Side-chain changes in a minibinder against an archaeal hydroxymethylglutaryl-CoA reductase

The target is hydroxymethylglutaryl-CoA reductase from a Candidatus Bathyarchaeota archaeon, or possibly one domain of it.

Target sequence: MASYYLPYVKGSMENVDLDEDGVKETLVLKFQNRVGSGTASVDLKVFVDGVDYTEKSSIKIADGEPKPLKPNMYVTSYYGDEIAILINHGGEVKPGKHKVTLKISVNWETYETTIEDEVK

The site is built mostly from strands and loops, with a short helical stretch near the N-terminus. The binder has 65 residues and three helices, the third providing most of the interface.

Starting design: GYSFEEYKKAMAKARSILKKGEAKKYSLEELEKLVEIARKYQGKDGMFSSETFLLLFFLLISYNN

Modelled complex:
Amino acid sequence: MASYYLPYVKGSMENVDLDEDGVKETLVLKFQNRVGSGTASVDLKVFVDGVDYTEKSSIKIADGEPKPLKPNMYVTSYYGDEIAILINHGGEVKPGKHKVTLKISVNWETYETTIEDEVK
Amino acid sequence: GYSFEEYKKAMAKARSILKKGEAKKYSLEELEKLVEIARKYQGKDGMFSSETFLLLFFLLISYNN
């Protein structure tokens, strides 16, 4: 029994055209908050296939406006929210498998995990 | 509900699992139990502290990857 507590939405990794210029410049990953409601001080770094894209990434909570990642930013999410990480890659990421590594800092400790998904 | 000591133990476990990169050594039910303890301790309408939210959210992401 695996799926409904797992936050990352498998198959959500896709190129999108956020600025409506005809180029799908942004790589999106989507998560479901099935953990609980909270406000967090987030220090998040984002890597795509080993390359640091943190300064070109934003987080979007539910229907809120995307917010650029920055050190110790405050984020509030309620149970049931969709959370998106938006990565301005600058061009389309090639179809196929890609690895996105997330690194967070919590109380002087750093934790990381890698999400692998198929971009179409 | 759960006591503060049970909550503290659950969060210490979550931190240890994440620090060691061992989420996949546990069953999903074991990891979900840690989430349940924290949720029941906070109450249905409670807000997680920053640490609790981030550790539990990240723990579950790490399980499936």
């Amino acid at each position: 029994m695996a799926s409904y507590y797992l936050p990352y939405v498998k198959g959500s990794m896709e190129n999108v055209d956020l600025d409506e210029d005809g180029v799908k410049e942004t790589l999106v990953l989507k998560f479901q908050n099935r953990v609980g409601s909270g406000t967090a001080s987030v220090d998040l770094k984002v890597f795509v296939d080993g390359v640091d894209y943190t300064e070109k990434s934003s987080i979007k909570i539910a229907d809120g406006e995307p917010k650029p990642l920055k050190p110790n930013m405050y984020v509030t999410s309620y149970y049931g929210d969709e959370i998106a990480i938006l990565i301005n890659h600058g061009g389309e990421v090639k179809p196929g498998k890609h690895k996105v590594t997330l690194k967070i800092s919590v109380n002087w400790e750093t934790y990381e995990t890698t999400i692998e998904d198929e971009v179409k | 509900g759960y006591s503060f000591e049970e909550y503290k133990k659950a969060m210490a476990k979550a931190r240890s699992i994440l620090k060691k990169g061992e989420a996949k050594k546990y069953s999903l039910e074991e990891l979900e139990k840690l989430v349940e303890i924290a949720r029941k301790y906070q109450g249905k309408d409670g807000m997680f502290s920053s640490e609790t939210f981030l550790l539990l959210f990240f723990l579950l992401i790490s399980y499936n990857n």

The complexes described here are models, and every binding outcome is a prediction drawn from them, not a measurement. Mutations are always in the binder, and each mutant is made from the running best and compared with it.

E32I replaces a helix 2 glutamate that rests against target Tyr5. The mutation is computed to be favorable and is carried forward. Isoleucine keeps that contact and adds target Ala2, so a nonpolar side chain probably suits this patch better than a charged one.

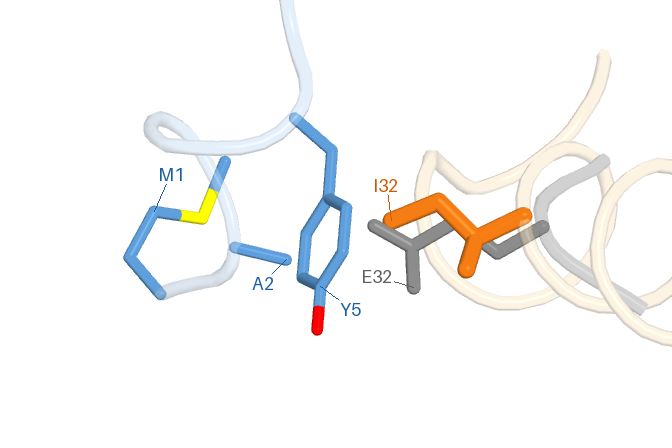
E32I, with the old side chain in gray, the new one in orange, and target Met1, Ala2 and Tyr5 in blue. Here and below, any dashes link polar atoms that lie close in one sampled model; a bond that most other predictions lack is treated as absent in the text.

L18F+R39E changes a helix 1 leucine touching target Tyr111 and a helix 2 arginine that meets target Tyr79 and hydrogen-bonds to the backbone of target Val35. The pair is computed to be roughly neutral and is not kept. Phenylalanine adds target Ile104, while glutamate finds no lasting partner and binder Phe58 shifts its contacts. Gains and losses may cancel.

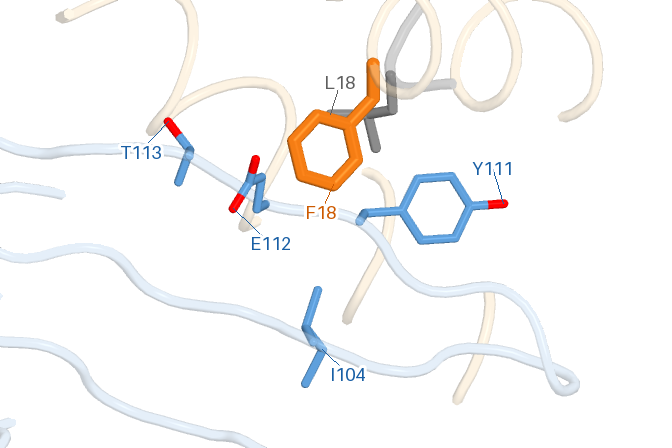
L18F beside target Ile104, Tyr111, Glu112 and Thr113.

L60H alters a helix 3 leucine lying against target Pro7. It is computed to be unfavorable. Histidine still touches the proline, but its polar ring is probably a poorer partner for that hydrocarbon surface.

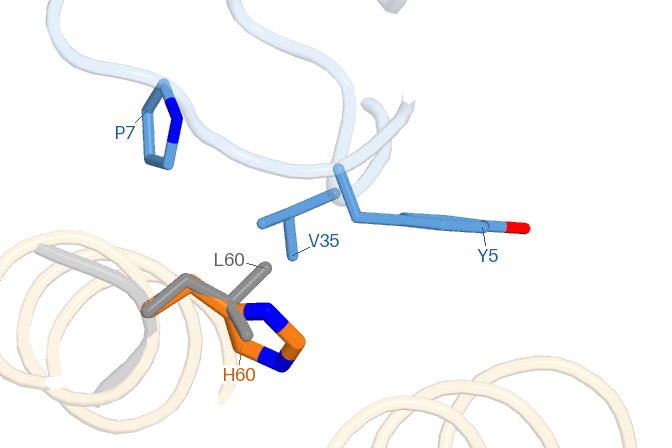
L60H near target Tyr5, Pro7 and Val35.

In F48Y+I61L, the original loop phenylalanine lies over target Val35 and Gly36, and the helix 3 isoleucine meets target Pro7, Phe31, Thr113 and Ile115. Computed to be favorable, this mutant becomes the running best. Tyrosine preserves a backbone-to-backbone hydrogen bond with target Ser37 and bonds to the backbone of target Val35, as binder Arg39 stops doing so. Leucine adds target Tyr8. The new hydroxyl, the altered branching or both could be responsible.

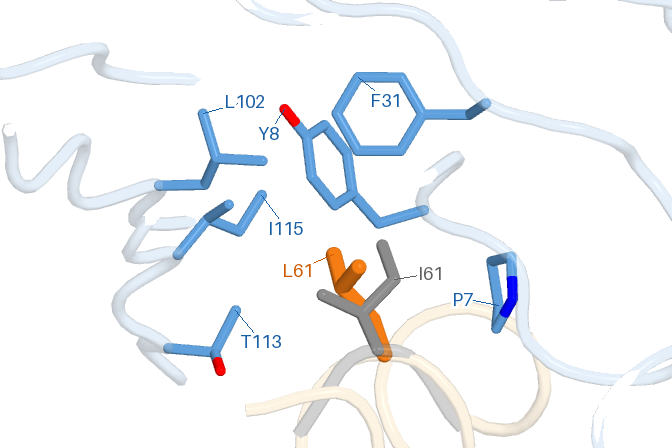
I61L among target Pro7, Tyr8, Phe31, Thr113 and Ile115.

Y48K+E51A replaces that tyrosine along with a helix 3 glutamate that touches target Val106 and hydrogen-bonds to target Asn107. The result is computed to be strongly unfavorable. Lysine makes no stable contact, and alanine only grazes the glutamate's partners. Losing packing and hydrogen bonds in two places probably explains the drop.

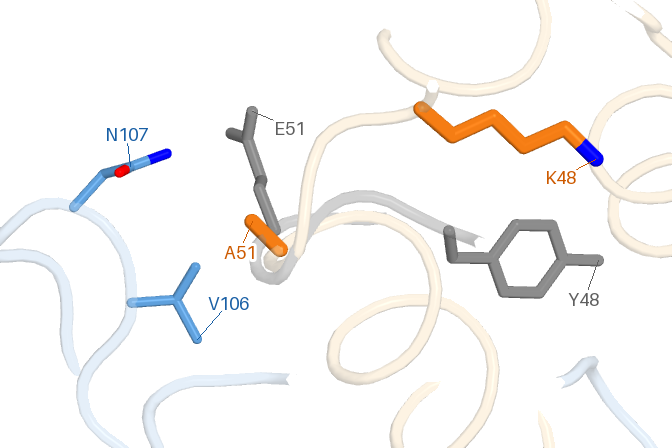
Y48K+E51A near target Val106 and Asn107, with the old binder overlaid on the new pose.

F58M changes a helix 3 ring that sits against target Leu102, Ile104, Tyr111, Glu112 and Thr113. This mutation is computed to be strongly unfavorable. Methionine retains most of these neighbors but loses Leu102, suggesting that a thin, flexible chain cannot fill the space as a broad ring does.

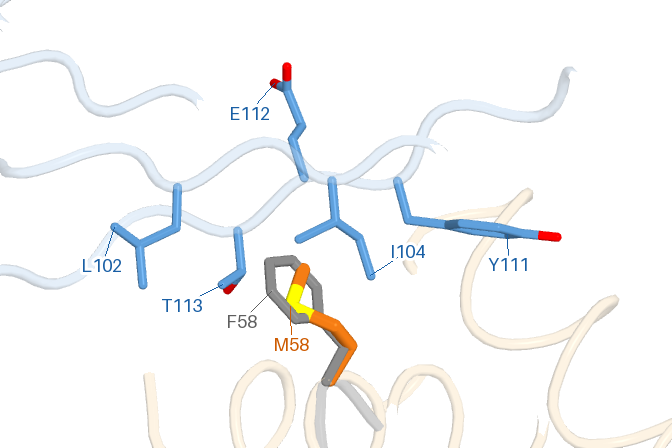
F58M against target Leu102, Ile104, Tyr111, Glu112 and Thr113.

L61V shortens the leucine surrounded by target Pro7, Tyr8, Phe31, Thr113 and Ile115. It is computed to be unfavorable. Valine no longer reaches Tyr8 or Thr113 and probably leaves this hollow underfilled.

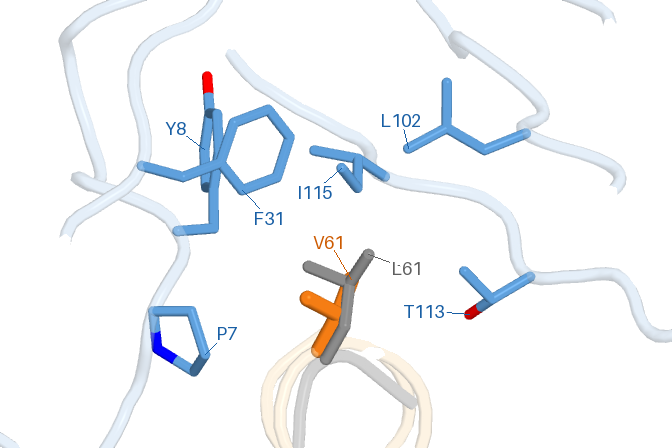
L61V among target Pro7, Tyr8, Phe31, Thr113 and Ile115.

N64Q lengthens an asparagine at the end of helix 3 that touches target Leu6 and Tyr8 and hydrogen-bonds to the latter's backbone. The mutation is computed to be favorable and joins the running best. Glutamine makes the same interactions, and a few are lost elsewhere, so the contacts do not explain the gain.

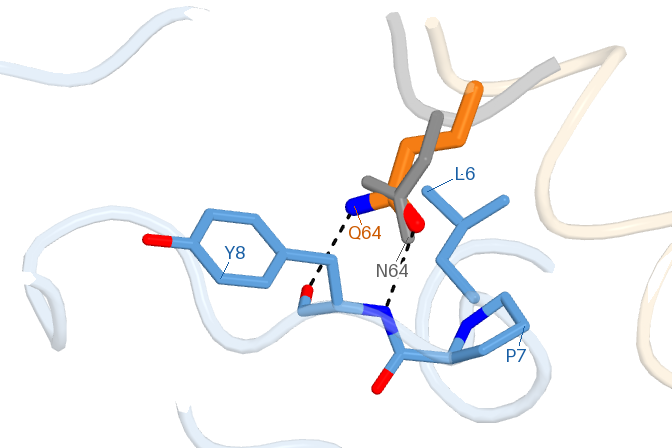
N64Q beside target Leu6, Pro7 and Tyr8.

Q64Y puts a ring in place of that amide, next to target Leu6 and Tyr8. This is computed to be strongly unfavorable. Tyrosine still touches Tyr8 and gains a hydrogen bond to target Lys10, but gives up Leu6 and the backbone bond. The amide's interactions appear to be worth more than their replacement.

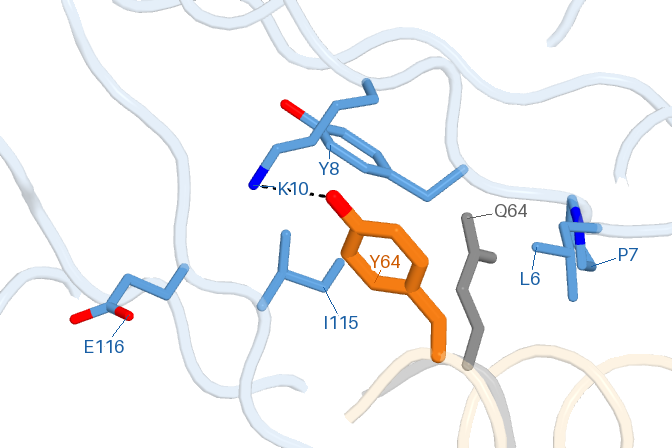
Q64Y with target Leu6, Pro7, Tyr8 and Lys10.

L28W+V35W enlarges two helix 2 residues: binder Leu28, against target Ala2 and Leu6, and binder Val35, against the target's own Val35. Together they are computed to be strongly unfavorable. The first tryptophan adds target Tyr5 and the second bonds to the backbone of target Val35, but binder Glu36, Arg39 and Met47 each lose an interaction. The bulky rings may displace their neighbors.

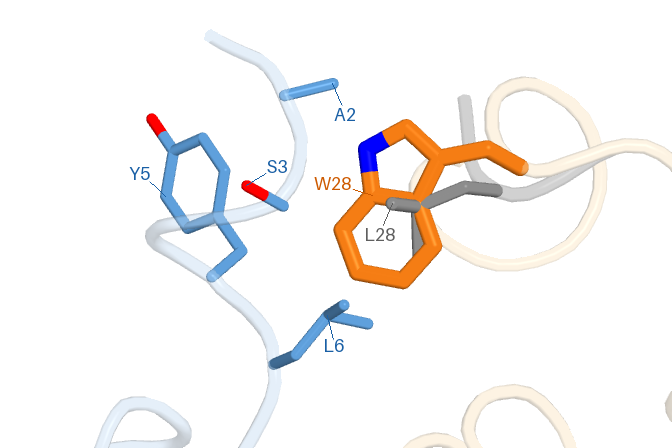
L28W near target Ala2, Ser3, Tyr5 and Leu6.

E51F replaces only the glutamate facing target Val106 and Asn107. The mutant is computed to be unfavorable. Phenylalanine touches both residues without the hydrogen bond, which suggests that the carboxylate's polarity or charge matters here.

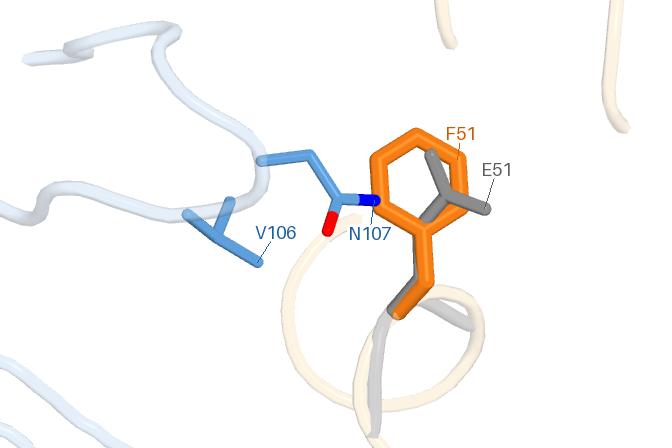
E51F beside target Val106 and Asn107.

M47E+S62A changes a loop methionine lying across target Ser37, Gly38 and Tyr78, and a helix 3 serine that just brushes target Glu112 and Thr113. The pair is computed to be unfavorable. Glutamate loses Tyr78, while alanine remains marginal. Lost methionine-aromatic packing is a plausible cause, though neither mutation is tested alone.

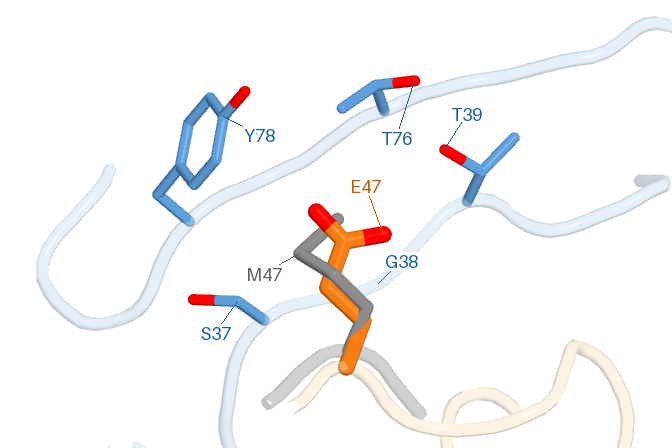
M47E near target Ser37, Gly38 and Tyr78.

L56Y replaces a helix 3 leucine in contact with target Val35. It is computed to be strongly unfavorable. Tyrosine keeps that contact, but binder Glu36 and Leu60 both let go of target Tyr5, so the larger ring may disturb the surrounding packing.

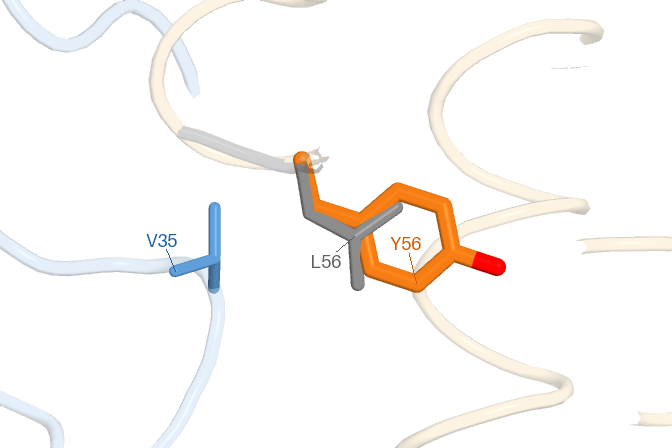
L56Y beside target Val35.

E51Q+L61M alters the glutamate at target Val106 and Asn107, and the leucine now touching target Pro7, Phe31 and Thr113. This combination is computed to be unfavorable. Glutamine keeps the hydrogen bond but loses Val106, and methionine adds target Ile115. The cost could lie in lost charge or packing at the first position, or in greater flexibility at the second.

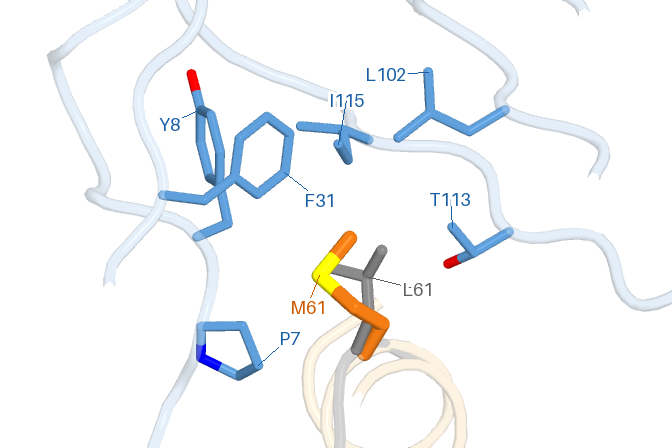
L61M among target Pro7, Phe31, Thr113 and Ile115.

R15I+E51N changes a helix 1 arginine that skims target Tyr111, together with the same glutamate. The mutant is computed to be strongly unfavorable. Isoleucine stays peripheral and asparagine retains both of the glutamate's interactions, so the local contacts offer no explanation. Removing two charges may matter, as may contacts lost by binder Glu36, Arg39 and Met47.

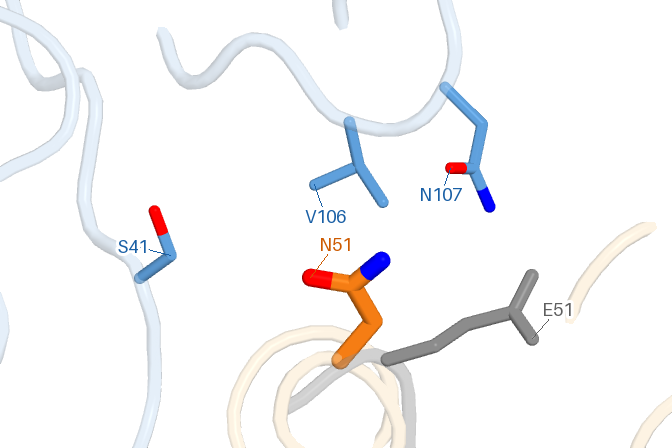
E51N near target Ser41, Val106 and Asn107.

F57L+F58R replaces adjacent helix 3 rings, the first against target Pro7, Phe31, Val35 and Ile83, the second against the patch around target Ile104 and Tyr111. The change is computed to be strongly unfavorable. The binder shifts on the target, leaving leucine with only glancing contacts and arginine against target Val106. The two rings probably help set the binder's position, and a charge would be costly to bury here.

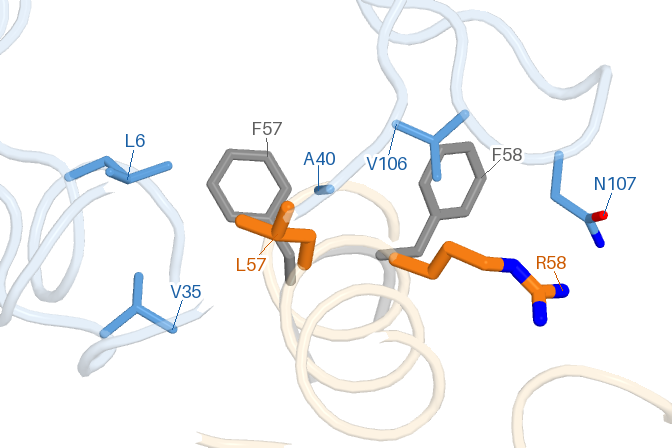
F57L+F58R near target Leu6, Ala40 and Val106, with the old binder overlaid on the new pose.

E36F+Y48I replaces a helix 2 glutamate hydrogen-bonded to target Tyr5 and the loop tyrosine on target Val35, Gly36 and Ser37. These mutations are computed to be unfavorable. Phenylalanine hardly reaches Tyr5, and isoleucine keeps Gly36 and the Ser37 backbone bond but loses Val35 entirely. Either missing hydrogen bond could contribute.

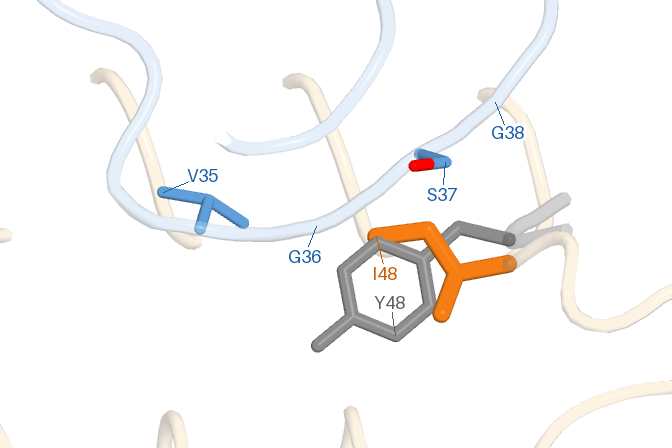
Y48I along target Val35, Gly36, Ser37 and Gly38.

L55F enlarges a helix 3 leucine resting on target Val106 and Tyr111. It is computed to be unfavorable. Phenylalanine has the same partners, so the contacts leave the result unexplained, although the rigid ring may fit less comfortably.

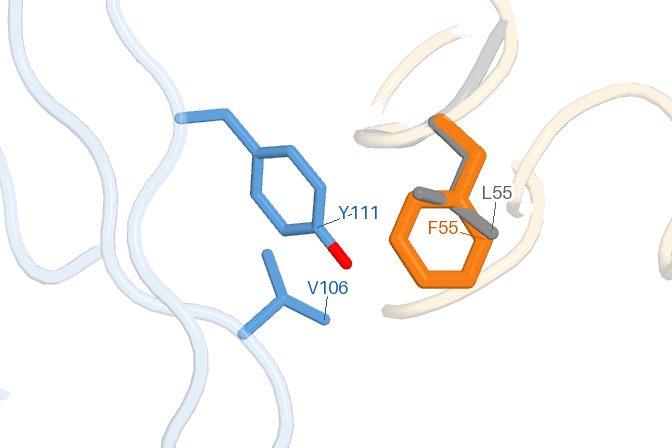
L55F beside target Val106 and Tyr111.

The best design overall carries E32I+F48Y+I61L+N64Q. It is computed to be far more favorable than the start, and its interface is predicted with confidence.

Final design: GYSFEEYKKAMAKARSILKKGEAKKYSLEELIKLVEIARKYQGKDGMYSSETFLLLFFLLLSYQN

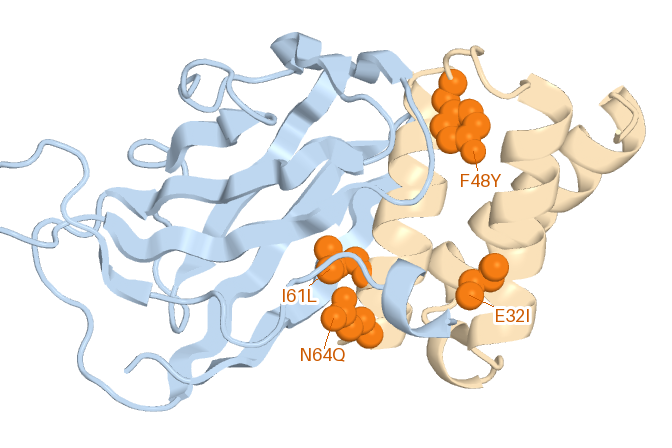
The final complex, with the target in pale blue, the binder in pale orange and side chains that differ from the start as orange spheres.

The predictions favor a binder whose helix 3 presents a closely fitted hydrophobic face. Binder Phe57 and Phe58 lie at its center, with the clearest evidence for a ring at position 58, and leucines at 54, 55, 56, 60 and 61 surround them. On helix 2, isoleucine is preferred to glutamate at position 32.

Around that face, the models favor glutamine at binder position 64, bonded to the backbone of target Tyr8, and glutamate at 51, bonded to target Asn107. Tyrosine at 48 and methionine at 47 appear to suit the target's stretch from Val35 to Gly38, though that evidence comes only from paired mutations.

The predictions argue against aromatic replacements at binder positions 51, 55, 56 and 64, paired tryptophans at 28 and 35, histidine at 60, and a shorter side chain at 61. Extra bulk and new contacts do not reliably improve predicted binding to this target, particularly when they come at the expense of existing hydrogen bonds or packing.